# Mutating a minibinder against a salmonid C-type lectin domain

The target is a C-type lectin domain-containing protein from Salmonidae.

Target sequence: EEQLHWAPHHCSESKTWEKALEHCRKHYTDLTSLLSENEQLLVQRMMNSKRAQTDHVWTGLRFFGGFWMWVNGDPLEYQAWTGGRLPHCPAQHLRCGTLAREGKLWGTRDCEEMRNFLCYK

Starting binder: MTEEERREQDTKLFIAALRFVDRQMDAHERGEPPVPEEELDPEDRALYEEFKENGGRAGPKLLRLLRRR

In silico complex, binder last:
């Protein structure tokens, strides 16, 4: 009850980012944010116990209005982007963020791709 | 309207706002005319007006909609 501010859940269906958002907000709280390395490692350990269908999963990362944000409104302070750098001007349609199943890497993908995704409760 | 139905409506409105802002950013980057605001529901128009006033970044109203607790 006072242990975690969220309880992550891996959704084994593959959906576009927008459909994943709808699913998370209907059945859970939201697409997950990752606020620390420890939270990210917890999520990755949970994901490693599942059969992989996609190599990256959707998170709540979304490029909007010239900057990246967590769609649940959490501050984007902890960052783990592939290449070590914030994607400053993502190509058109690369405005949705992912977490790799292995490693500590965030990526950007076309929001219309079908991927497994992470909600939290 | 049930709470579940309201949450679904709110999510659809949020997604529509994201898509509209993306379209405006894309049009601007390509040098095309802005997408007509007549395509917006009143709530989306208010968010877009805030976005324009904030120099093409999310303003306070949109940021509050991101917090869904």
């Amino acid at each position: 009850e006072e242990q975690l501010h969220w309880a992550p859940h891996h959704c084994s269906e593959s959906k576009t980012w927008e459909k994943a958002l709808e699913h998370c907000r209907k059945h859970y709280t939201d697409l997950t944010s990752l606020l620390s390395e420890n939270e990210q490692l917890l999520v990755q350990r949970m994901m490693n116990s599942k059969r992989a269908q996609t190599d990256h999963v959707w998170t709540g990362l979304r490029f909007f209005g010239g900057f990246w944000m967590w769609v649940n409104g959490d501050p984007l302070e902890y960052q783990a982007w592939t290449g070590g750098r914030l994607p400053h001007c993502p190509a058109q349609h690369l405005r949705c963020g992912t977490l790799a199943r292995e490693g500590k890497l965030w990526g950007t993908r076309d929001c219309e791709e079908m991927r497994n995704f992470l909600c939290y409760k | 309207m049930t709470e579940e139905e309201r949450r679904e409506q709110d999510t659809k409105l949020f997604i529509a706002a994201l898509r509209f802002v993306d379209r405006q950013m894309d049009a601007h980057e390509r040098g095309e005319p802005p997408v007509p605001e007549e395509e917006l529901d009143p709530e989306d128009r208010a968010l877009y007006e805030e976005f324009k006033e904030n120099g093409g970044r999310a303003g306070p109203k949109l940021l509050r909609l991101l917090r869904r607790r």

All structures and outcomes here are computed, not measured by experiment.

## Trial 1

What does phenylalanine in place of the binder's Ile15 do?

Predicted binding is greatly reduced relative to the parent, meaning the best design so far, here the starting binder. Ile15, in helix 1, rests against the target's Glu18, Leu21 and Glu22. With phenylalanine the binder cannot be placed reliably, perhaps because the ring is too bulky for this site. Isoleucine stays.

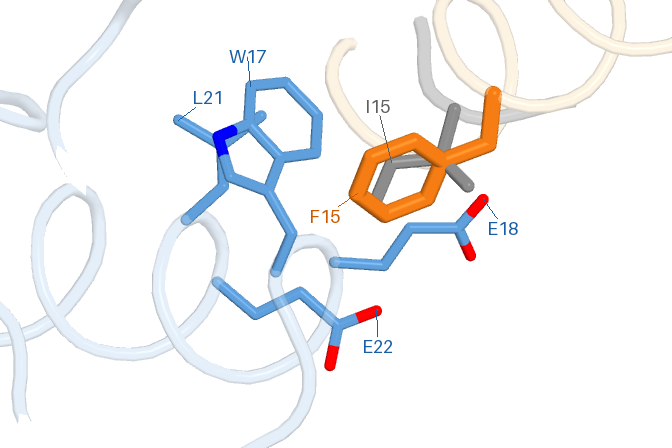
Phenylalanine in place of Ile15, with the old side chain gray, the new one orange, and target residues Trp17, Glu18, Leu21 and Glu22 blue. Dashes in these pictures mark polar contacts in a single prediction; some don't hold up in repeat predictions, and the text doesn't count them.

## Trial 2

How does the binder fare with aspartate in place of Thr11?

The modelled interaction gets much weaker, and the mutation is dropped. Thr11, in helix 1, contacts the target's Leu21, Glu22 and Arg25, whereas the variant has no dependable binding geometry. A short, negatively charged side chain is probably ill suited to sit beside a leucine and a glutamate.

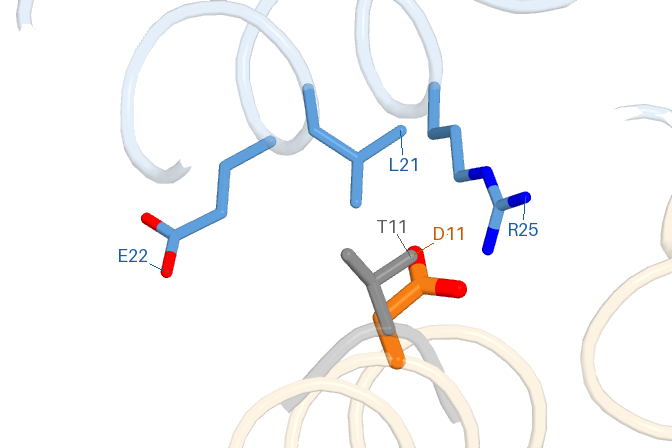
Aspartate in place of Thr11, with target residues Leu21, Glu22 and Arg25.

## Trial 3

What follows from isoleucine in place of Leu18, glutamine in place of Asp26 and aspartate in place of Gly56?

Predicted binding is essentially unchanged, so the parent stays. In helix 1, Ile18 keeps the target's Trp17 and Phe64 but loses Arg62, while Gln26 trades a salt bridge to target Arg95 for a hydrogen bond to Gln92. Loop position 56 loses its faint contact with target Gly65. The binder also shifts, shedding some packing elsewhere. Gains and losses may cancel, but the individual effects cannot be separated.

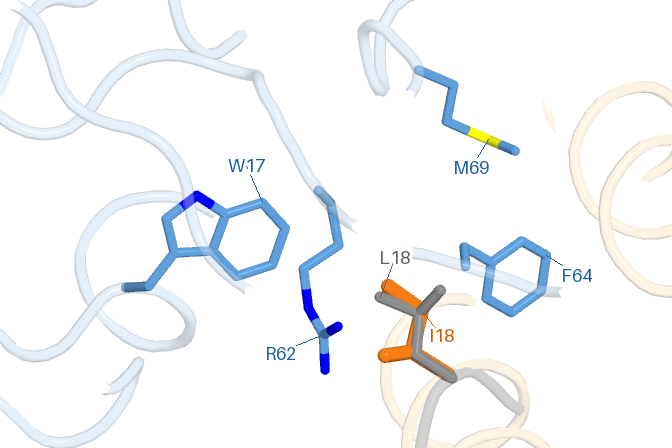
Isoleucine in place of Leu18, with target residues Trp17, Arg62, Phe64 and Met69.

## Trial 4

What is the effect of methionine in place of Arg67?

The variant is about level by the score and is not kept. This loop arginine only grazes the target's Asn72 and Gly73, and methionine grazes Gly73 alone. Binder Leu66 and Arg69 lose their contacts with target Val71 and Tyr120, which suggests those contacts contribute little.

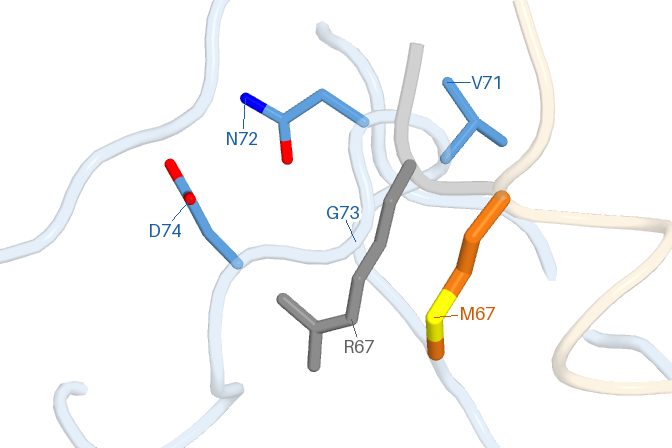
Methionine in place of Arg67, with target residues Val71, Asn72, Gly73 and Asp74.

## Trial 5

What happens with lysine in place of Arg7?

The modelled interaction stays about as strong, and arginine is retained. Either residue donates a hydrogen bond from helix 1 to the backbone of target Arg25, so these long, positive side chains appear interchangeable here.

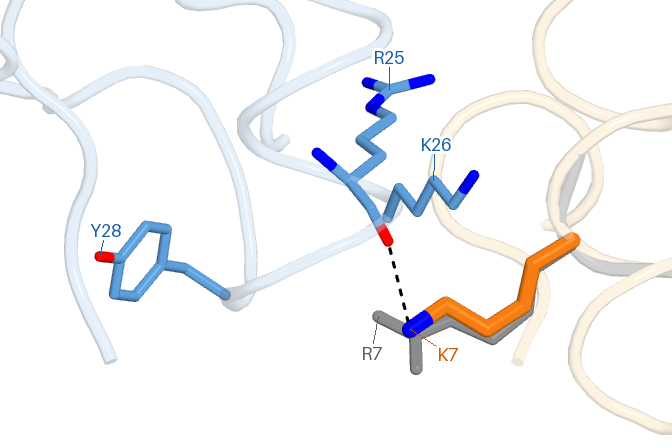
Lysine in place of Arg7, with target residues Arg25, Lys26 and Tyr28.

## Trial 6

How do tyrosine in place of Ile15, leucine in place of Val21 and histidine in place of Arg67 act together?

They are predicted to weaken binding sharply and are discarded. In the parent, Val21 of helix 1 meets target Phe64, while Arg67 is peripheral. The variant yields no trustworthy complex. Tyr15 is a likely culprit, since it puts another ring against the target's Glu18, Leu21 and Glu22, but it is not tested alone.

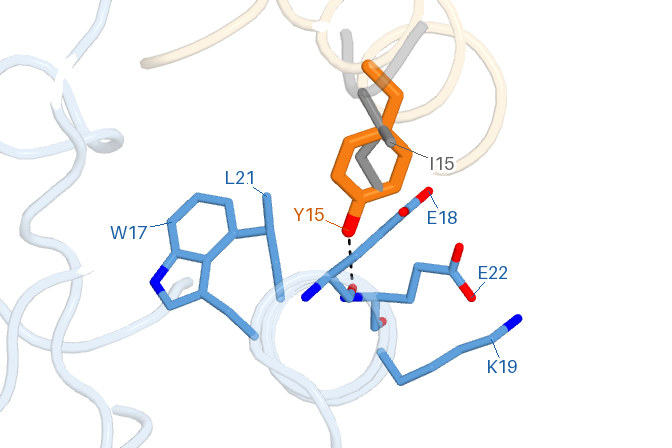
Tyrosine in place of Ile15, with target residues Trp17, Glu18, Lys19, Leu21 and Glu22.

## Trial 7

What does glutamine in place of Arg68 do?

Predicted binding is about the same, and the parent stands. This loop position exchanges a glancing contact with target Asn72 for one with Arg25, so its charge seems unimportant. Binder Leu66 and Arg69 again lose their packing at no evident cost.

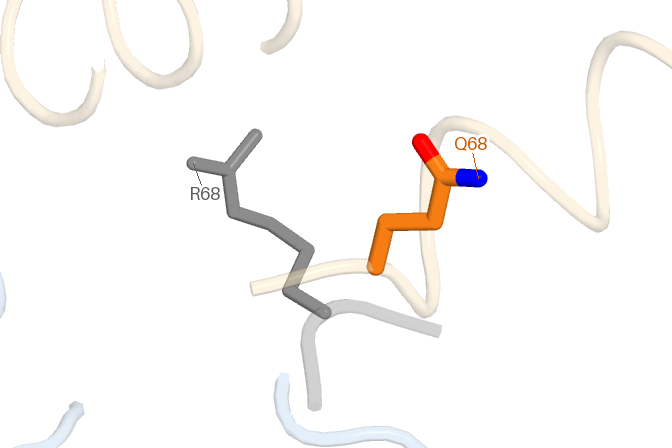
Glutamine in place of Arg68, with the old binder laid onto the new pose and no target residue near enough to draw.

## Trial 8

How does tyrosine in place of Ala58 compare with the parent?

It is neither superior nor inferior by the score, so alanine stays. Neither side chain makes lasting contact with the target from this loop, and the ring apparently finds no partner. The binder shifts, with its Phe51, Leu66 and Arg69 leaving the target's Gly65, Val71 and Tyr120.

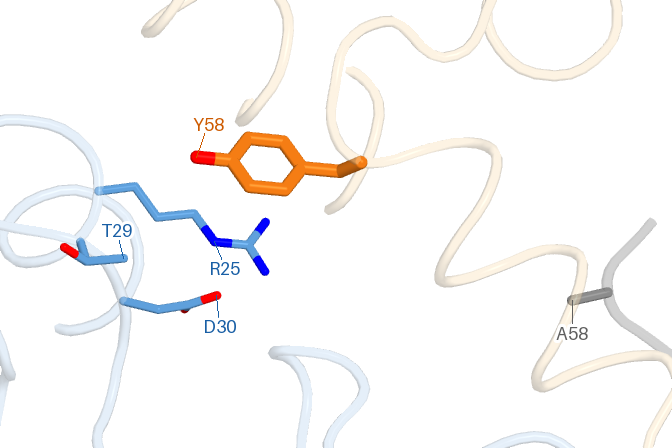
Tyrosine in place of Ala58, with the old binder laid onto the new pose and target residues Arg25, Thr29 and Asp30.

## Trial 9

What comes of arginine in place of Ile15, histidine in place of Asp26 and threonine in place of Arg67?

The set is far inferior by the score and is dropped. No reliable placement emerges, so the new contacts are unknown. Arg15 brings length and charge where isoleucine lay against target Leu21, and His26 removes the negative partner of target Arg95. Positions 26 and 67 have tolerated other mutations, which points to Arg15 without proving it.

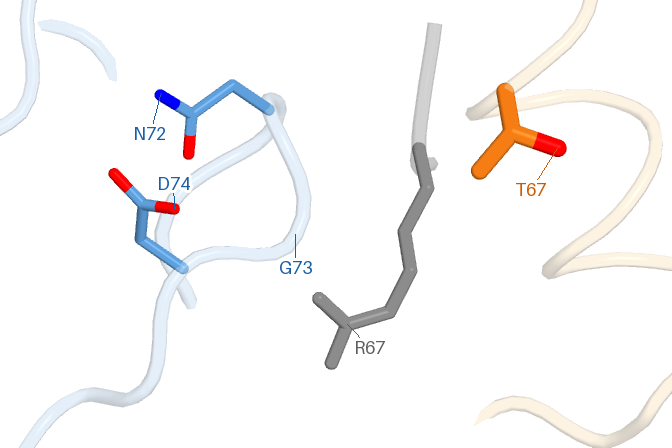
Threonine in place of Arg67, laid onto the parent's pose, with target residues Asn72, Gly73 and Asp74.

## Trial 10

What happens with arginine in place of Leu66?

It is predicted to strengthen binding, and this variant becomes the parent. The loop leucine touches only target Val71, whereas arginine lies along Val71, Asn72 and Gly73. Binder Arg57 also gains contact with target Phe67. A longer side chain with a polar tip plausibly suits this partly polar target loop.

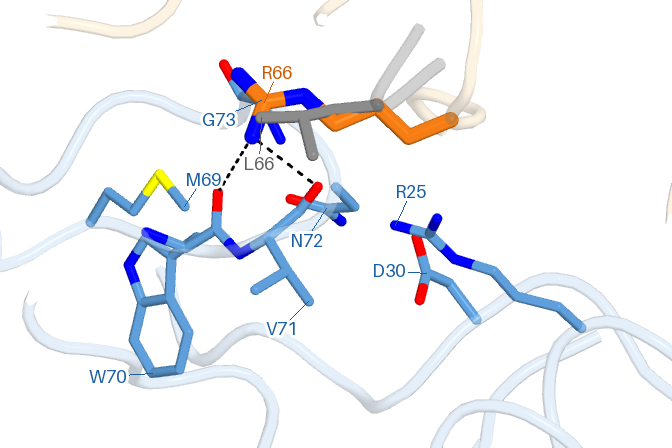
Arginine in place of Leu66, with the old binder laid onto the new pose and target residues including Val71, Asn72 and Gly73.

## Trial 11

What is the effect of arginine in place of Thr11?

Predicted binding is greatly reduced, so the parent stays. Arginine keeps the target's Glu22 and Arg25 but leaves Leu21 for Lys26. Binder Glu8 loses its salt bridge to that lysine, and binder Leu18 and Asp22 lose packing against target Arg62 and Arg95. In this parent, the losses seem to outweigh a new salt bridge from binder Glu29 to target Arg95.

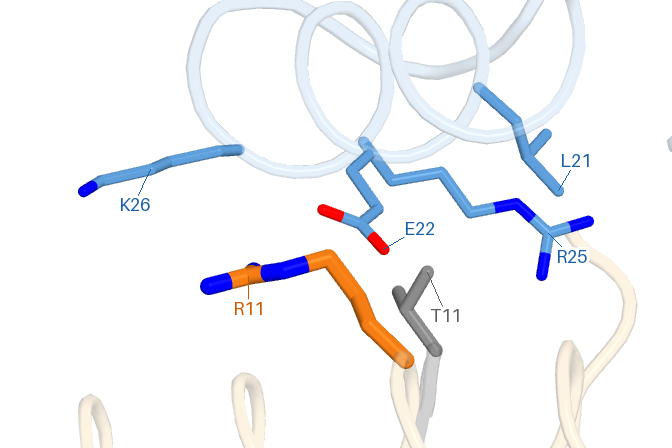
Arginine in place of Thr11, with target residues Leu21, Glu22, Arg25 and Lys26.

## Trial 12

How does the binder fare with alanine in place of Ile15?

The mutation is predicted to diminish binding and is not kept. Alanine reaches target Glu18 but no longer Leu21 or Glu22, although binder Glu29 again pairs with target Arg95. Taken with the larger replacements, this suggests the site needs a medium-sized hydrophobic side chain.

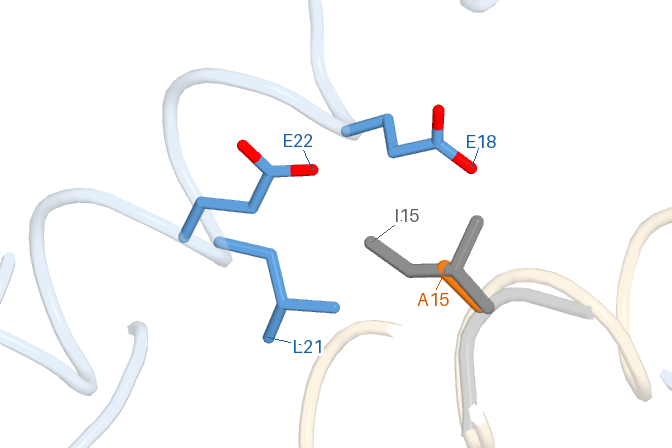
Alanine in place of Ile15, with target residues Glu18, Leu21 and Glu22.

## Trial 13

What follows from arginine in place of Thr11, methionine in place of Ala17 and tyrosine in place of Phe51?

The modelled interaction gets much stronger, and all three mutations enter the parent. Met17, in helix 1, packs against target Phe64, which alanine hardly reached. Tyr51, in helix 2, keeps phenylalanine's contacts with target Phe64 and Gly65. Arg11 touches target Arg25 and Lys26, leaving Leu21 and Glu22. Binder Glu8 loses its salt bridge, but Glu29 gains one to target Arg95, and binder Leu63 meets target Gly73.

Arg11 alone was far inferior in the same parent, so the reversal depends on Met17, Tyr51 or both. Fuller packing around target Phe64 is a plausible reason. Whether Arg11 now helps remains unknown.

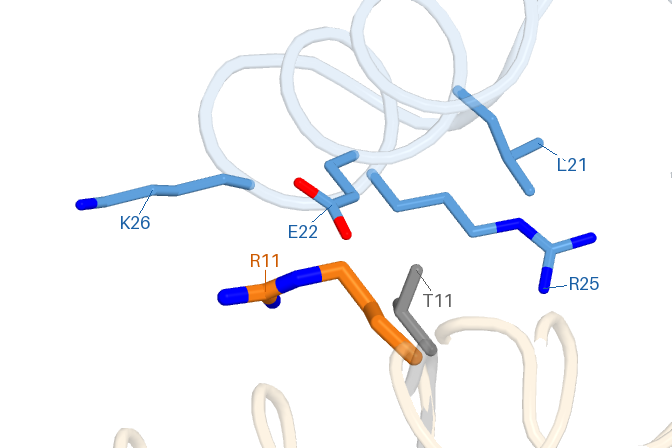
Arginine in place of Thr11 in the triple variant, with target residues Leu21, Glu22, Arg25 and Lys26.

## Trial 14

What does asparagine in place of Leu18 do?

It is predicted to diminish binding severely, and leucine stays. Leu18 sits among the target's Trp17, Arg62 and Phe64, while the variant has no credible bound arrangement. Isoleucine was tolerated alongside other mutations, so the likely problem is a polar amide in a largely aromatic patch.

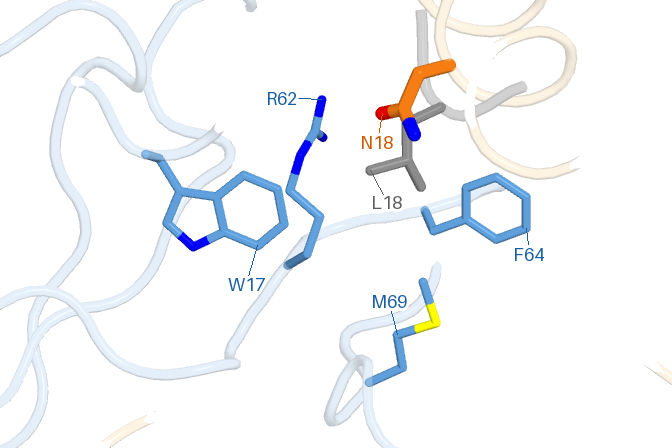
Asparagine in place of Leu18, laid onto the parent's pose, with target residues Trp17, Arg62, Phe64 and Met69.

## Trial 15

How do threonine in place of Val21, glutamate in place of Asp22 and glutamine in place of Leu65 act together?

The variant is far inferior by the score and is discarded. Its placement is too uncertain to show contacts. Thr21 adds a hydroxyl where valine met target Phe64, and the longer Glu22 may misalign aspartate's salt bridges to target Arg62 and Arg95. Leu65 only brushes target Arg25 but could support helix 3. Any of these may contribute.

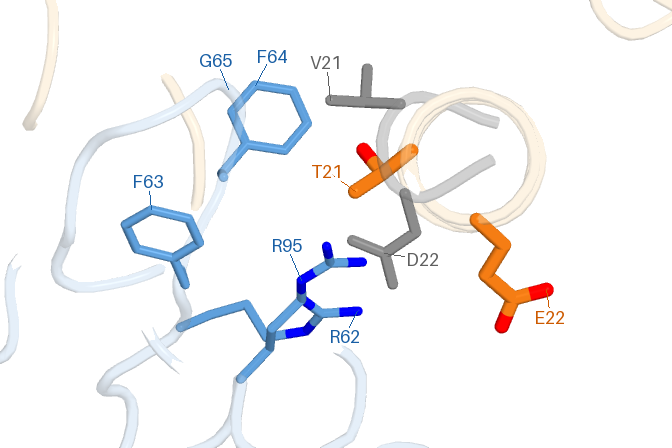
Glutamate in place of Asp22 and threonine in place of Val21, laid onto the parent's pose, with target residues including Arg62, Phe64 and Arg95.

## Trial 16

What happens with leucine in place of Asp44?

Predicted binding is improved, and the mutation is kept. Neither residue, in helix 2, steadily touches the target, so contacts do not explain the gain. Leucine's greater preference for helices might stabilize the binder.

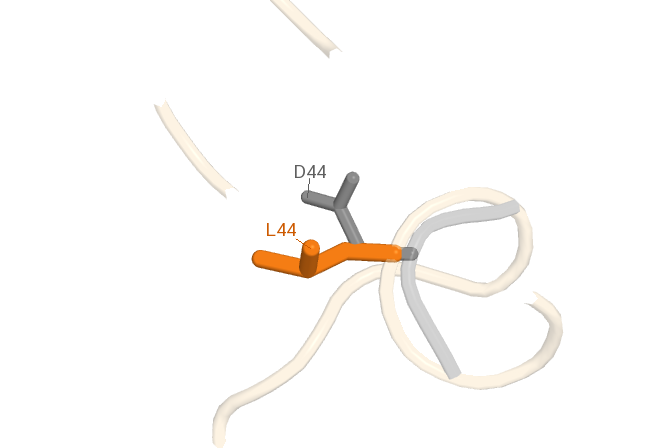
Leucine in place of Asp44, with no target residue near enough to draw.

## What this target wants

The best design comes from trial 16 and is far superior to the start by the score. It carries Arg11, Met17, Leu44, Tyr51 and Arg66.

Final binder: MTEEERREQDRKLFIAMLRFVDRQMDAHERGEPPVPEEELDPELRALYEEYKENGGRAGPKLLRLRRRR

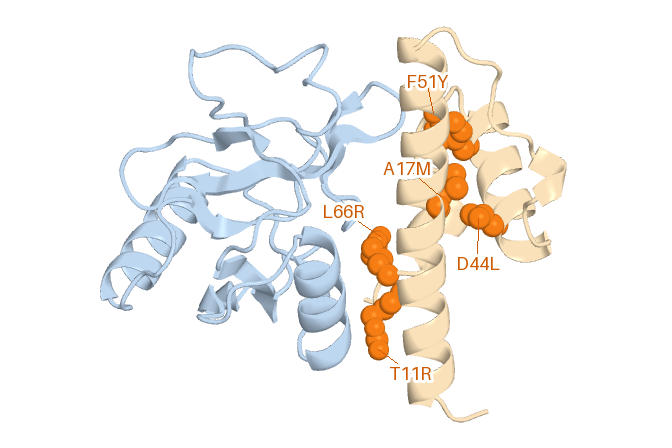
The final complex, with the target pale blue, the binder pale orange and the side chains that differ from the start as orange spheres.

The predictions favor an interface carried by a hydrophobic face of binder helix 1. Phe14 and Ile15 cover target Leu21, and binder Leu18 spans the target's Trp17 and Phe64. The binder's Met17, Val21, Tyr51 and Leu62 also gather around that phenylalanine.

Complementary charges border this core, with binder Arg19 facing target Glu18, and binder Asp22, Asp26 and Glu29 facing target Arg95. Arginine is favored over leucine at binder position 66, where it hydrogen bonds to the backbone of target Asn72 in the final model. Away from the interface, leucine is favored over aspartate at 44.

The predictions disfavor a bulky or very small residue at binder position 15, a polar one at 18, and aspartate at 11. Arginine at 11 fares well only in the company of Met17 and Tyr51, while the single mutations at 7, 58, 67 and 68 make little difference.